Designing a minibinder for a gene transfer agent family protein

The target, a gene transfer agent family protein from Alphaproteobacteria: MTHRVSKIWAGGEHDFALGLAELRALQKNCDAGPEVIMTRLRVGSWMVDDVIEVLRLGLIGAEMEPKEAGPLVTRTFEQYGAYALKLVAYEVITAALIVEADDPVGEPDGVEPMANRENGNSPESTVPGP

The starting binder, 63 residues long: SREYKRALLEKYERKIANGEIVSKIEPLNFVAEKLQEAEENGDPDGIDAIFDFYFWLRKKLAA

The target's site combines a hydrophobic helical face (Y83, L87, Y90), charged side chains (R42, K86, E91) and a nonpolar stretch from I8 to A10. The binder meets it mainly through helices 2 and 3. Every effect below rests on how a model rates the interface it predicts, so structures and outcomes alike are computed, not measured. Each step starts from the best design so far, and its replacements are dropped unless stated otherwise.

Step 1. What happens with the binder replacements K to F at position 24, L to R at 35, F to I at 51 and R to H at 58?

Prediction: The set is very harmful, leaving no reliable binding pose. Binder L35 and F51 originally rest against target L87, so adding charge and removing a ring may spoil a hydrophobic patch.

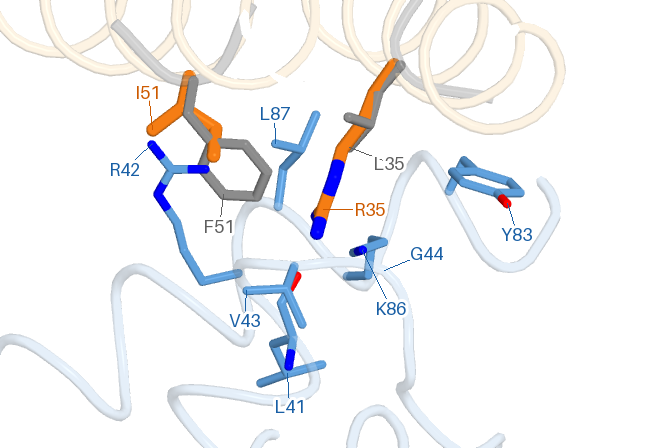
L to R at position 35 and F to I at 51 near target R42, Y83 and L87, with old side chains gray, new ones orange and target residues blue. The close-ups each come from a single predicted structure, whose polar contacts are dashed; a bond that most other predictions lack is treated as absent in the text.

Step 2. What about N to L at position 29, A to G at 32 and K to R at 59?

Prediction: Computed affinity increases, and all three carry forward. Leucine settles against target Y80 and A84, which asparagine only grazed, plausibly a better nonpolar match. Glycine loosens contact with target Y83, position 59 stays off the interface, and binder I25 trades target I8 for Y80.

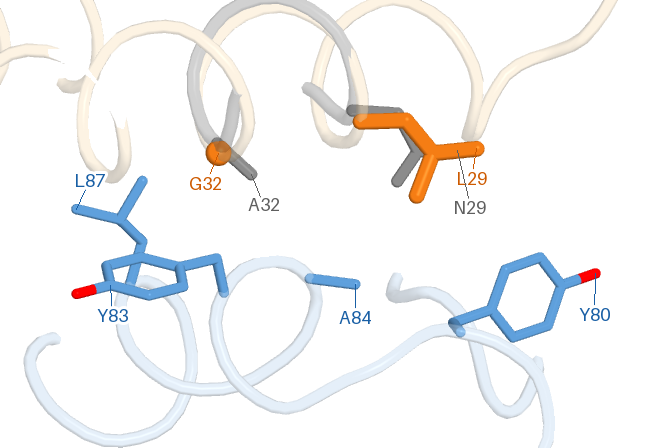
A to G at position 32 and N to L at 29, with target Y80, Y83 and A84.

Step 3. How do L to Q at position 29, I to L at 47 and R to V at 58 fare?

Prediction: They score far below the best design so far, and the pose is uncertain. Glutamine makes position 29 polar again, while valine cannot reproduce arginine's salt bridge to target E91 or hydrogen bond to the target's I8 backbone.

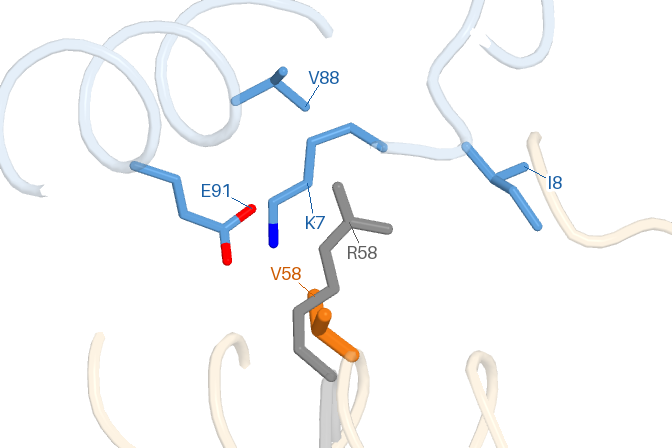
R to V at position 58, with target I8 and E91.

Step 4. What follows from K to M at position 24, E to D at 39 and R to Q at 58?

Prediction: Modelled binding is greatly reduced, with no dependable pose. Binder E39 normally hydrogen-bonds to target W46 and Y83 and pairs with target K86. Aspartate keeps the charge but may be too short.

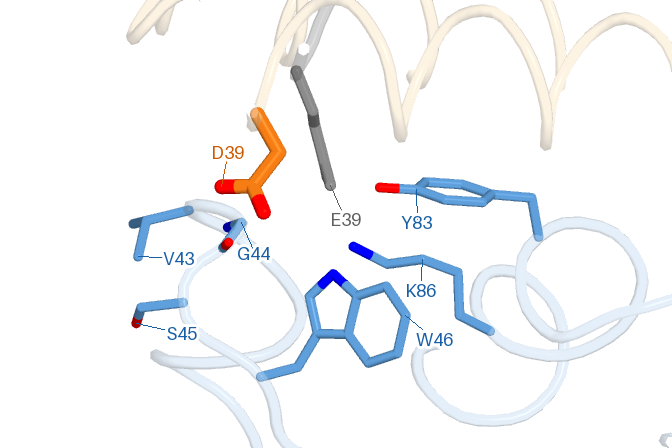
E to D at position 39, with target W46, Y83 and K86.

Step 5. What about E to K at position 39, F to W at 51 and Y to R at 54?

Prediction: Together they are very harmful, and no convincing complex emerges. Lysine would face the like charge of target K86, and arginine removes a ring that lay against target L87 and E91.

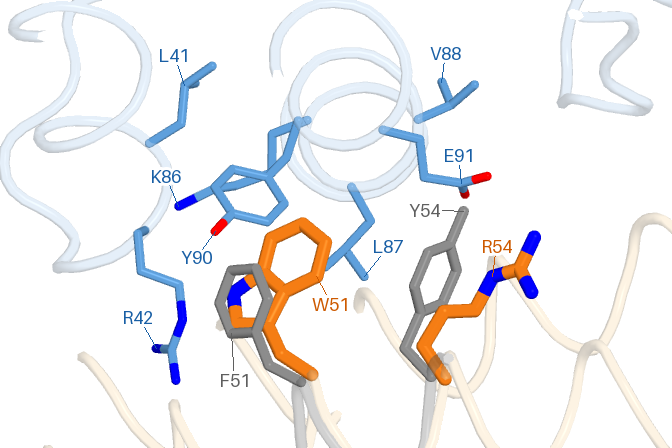
F to W at position 51 and Y to R at 54, with target L87, Y90 and E91.

Step 6. How do L to I at position 29, E to M at 39 and D to E at 48 fare?

Prediction: Expected affinity decreases sharply, and the binder's placement is unclear. Two replacements are conservative, but methionine gives up the charge that paired with target K86, a possible cause.

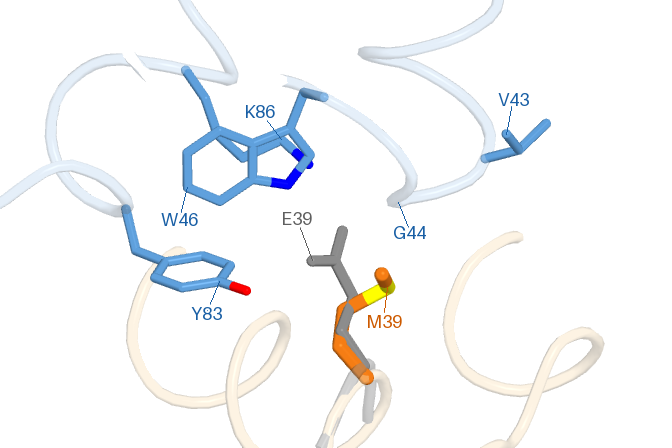
E to M at position 39, with target W46, Y83 and K86.

Step 7. What comes of D to T at position 48, F to Y at 51 and R to E at 58?

Prediction: Computed binding is reduced. Tyrosine adds a hydrogen bond to the target's L41 backbone, but threonine loses the salt bridge to target R42. Glutamate pairs with target K7 yet sits near the negative target E91, so the electrostatic costs may outweigh the gains.

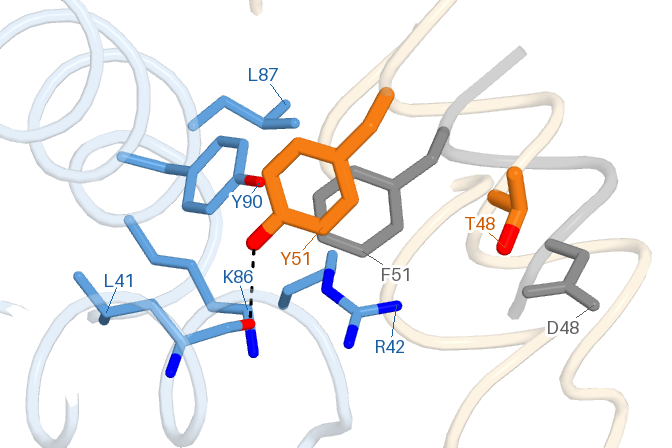
F to Y at position 51 and D to T at 48, with target L41 and R42.

Step 8. What about K to Y at position 24, D to E at 48 and Y to K at 54?

Prediction: The variant scores far below the best design so far and lacks a trustworthy pose. Lysine could in principle pair with target E91, but probably covers target L87 less well than binder Y54 does.

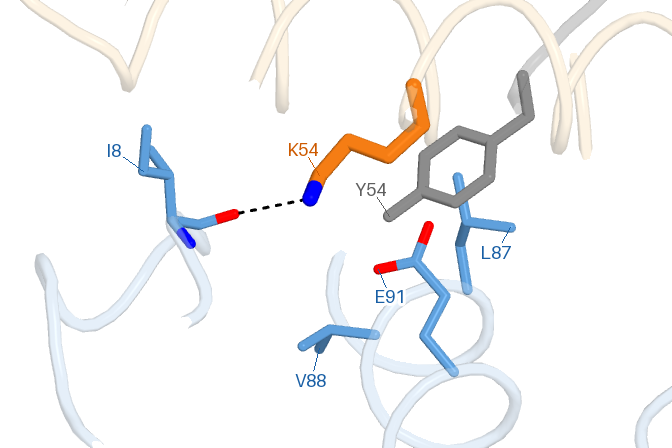
Y to K at position 54, with target L87 and E91.

Step 9. What happens with L to Y at position 35, Q to W at 36 and E to F at 39?

Prediction: The trio is very harmful, leaving the pose unresolved. All three original side chains touch target Y83. Bulky aromatics may crowd it, and phenylalanine cannot make glutamate's polar bonds.

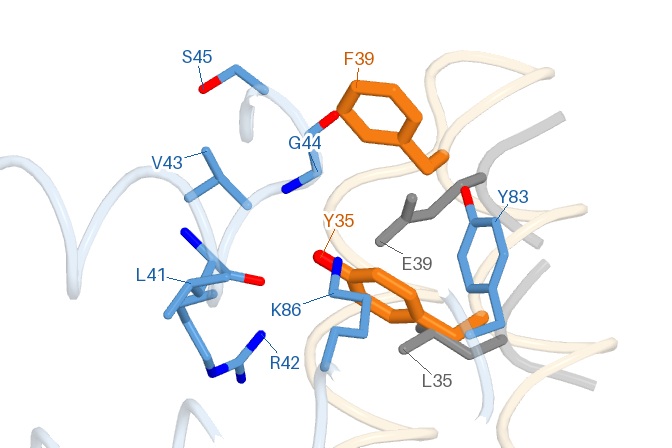
L to Y at position 35 and E to F at 39, with target Y83 and K86.

Step 10. How do K to F at position 5, E to D at 26, K to E at 34 and R to Q at 58 fare?

Prediction: Modelled affinity increases greatly, and all four carry forward. Glutamine hydrogen-bonds to target K7 in place of arginine's links to target I8 and E91. The other three have no lasting contact with the target, and the contacts do not readily explain so large a gain.

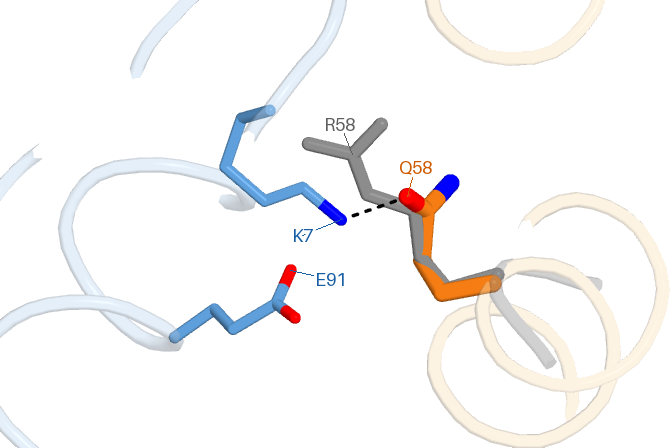
R to Q at position 58, with target K7 and E91.

Step 11. What follows from E to A at position 3, E to Q at 13 and I to T at 50?

Prediction: The set is helpful and is kept. None of these positions steadily touches the target before or after, so any effect is presumably indirect, perhaps through the binder's fold or net charge.

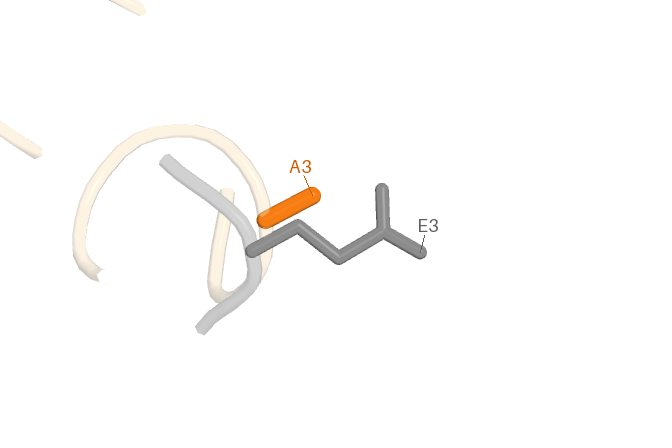
E to A at position 3, with no target residue near enough to draw.

Step 12. What about K to E at position 24, I to E at 25, E to L at 39 and D to T at 48?

Prediction: Expected binding is greatly reduced, with no credible pose. Binder I25 lay against target W9, A10 and Y80, likely a poor setting for a charge. The acids that paired with target K86 and R42 also disappear.

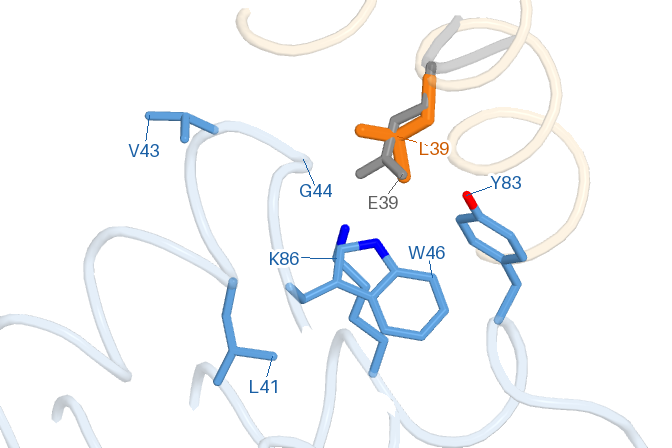
E to L at position 39, with target W46, Y83 and K86.

Step 13. What comes of D to E at position 48, F to L at 51 and Q to R at 58?

Prediction: Computed binding is essentially unchanged, and the set is not kept. Position 48 loses its salt bridge to target R42, and position 51 leaves target L87, which binder L28 now touches. Arginine regains target I8 and E91, so gains and losses may cancel.

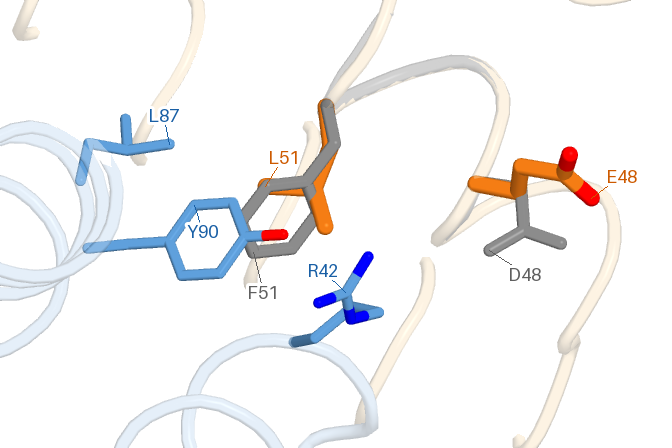
F to L at position 51 and D to E at 48, with target R42, L87 and Y90.

Step 14. How do I to V at position 25, D to E at 26 and R to K at 59 fare?

Prediction: Though conservative, they are very harmful together. The smaller valine no longer reaches target W9, while binder L28 loses target V88 and binder Q58 loses target K7. Positions 26 and 59 remain off the interface, which points tentatively to valine.

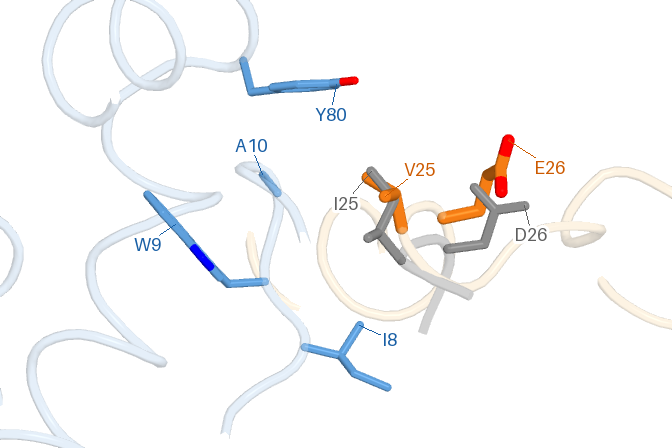
I to V at position 25 and D to E at 26, with target W9, A10 and Y80.

Step 15. What happens with Q to R at position 36, Y to F at 54, F to Y at 55 and Q to W at 58?

Prediction: Modelled affinity decreases steeply. Arginine still touches target Y83, but positions 54 and 58 lose their hydrogen bonds to target E91 and K7. Position 55 also leaves target Y90, and binder I25 leaves target W9, so both polar and packing losses may contribute.

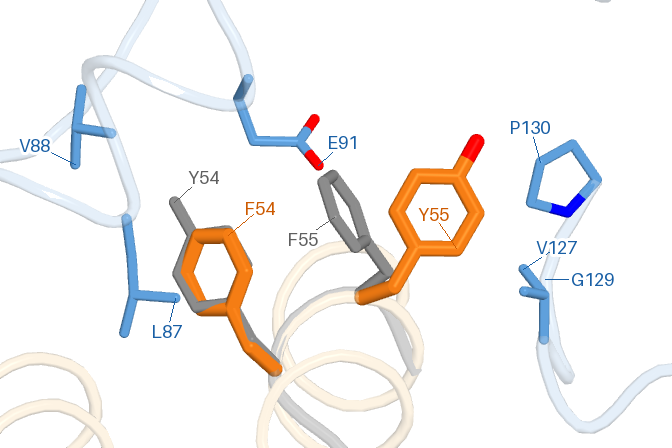
Y to F at position 54 and F to Y at 55, with target L87 and E91.

Step 16. What about I to V at position 25, I to F at 47 and Y to F at 54?

Prediction: They score far below the best design so far, without a reliable pose. Valine shortens a packing side chain, and position 54 loses the hydroxyl suited to target E91. A ring at 47 might also crowd target R42 and V43.

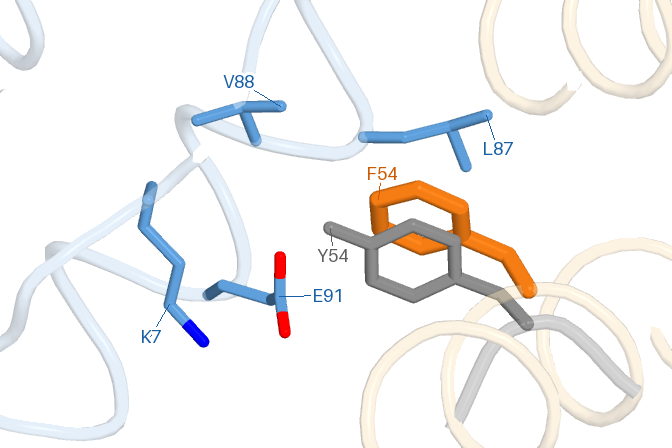
Y to F at position 54, with target L87 and E91.

The overall best design combines steps 2, 10 and 11, has a confidently predicted interface and scores far above the start: SRAYFRALLEKYQRKIANGEIVSKIDPLLFVGEELQEAEENGDPDGIDATFDFYFWLQRKLAA

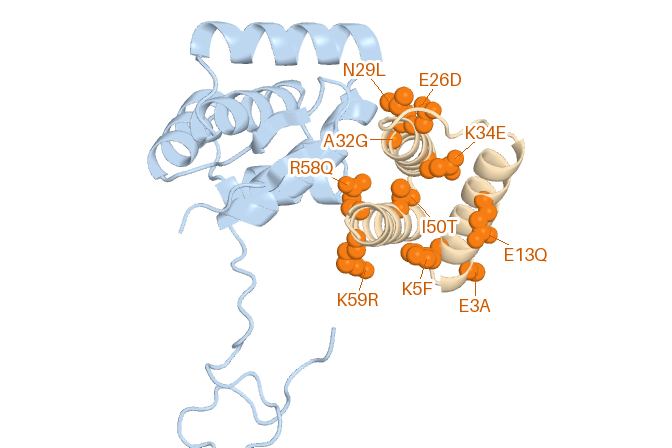
The final complex, with the target pale blue, the binder pale orange and side chains that differ from the start as orange spheres.

The predictions favor a hydrophobic binder face with well-placed polar groups, though every step changes several residues and none isolates a single one. On helix 2, they favor isoleucine at 25 against target W9, A10 and Y80, leucine at 29 against target Y80, and leucine at 35 against target Y83 and L87. Glutamate at 39 links target W46, Y83 and K86. On helix 3, they favor tyrosine at 54, which covers target L87 and hydrogen-bonds to target E91, with hydrophobic side chains at 51 and 55 against target Y90.

Binder positions 48, 51 and 58 look more flexible, since D, F and Q there score about the same as E, L and R. The predictions argue against replacing binder E39 or Y54, even conservatively, against shrinking or charging position 25, against charge or bulk at 35, and against placing an acid beside target E91.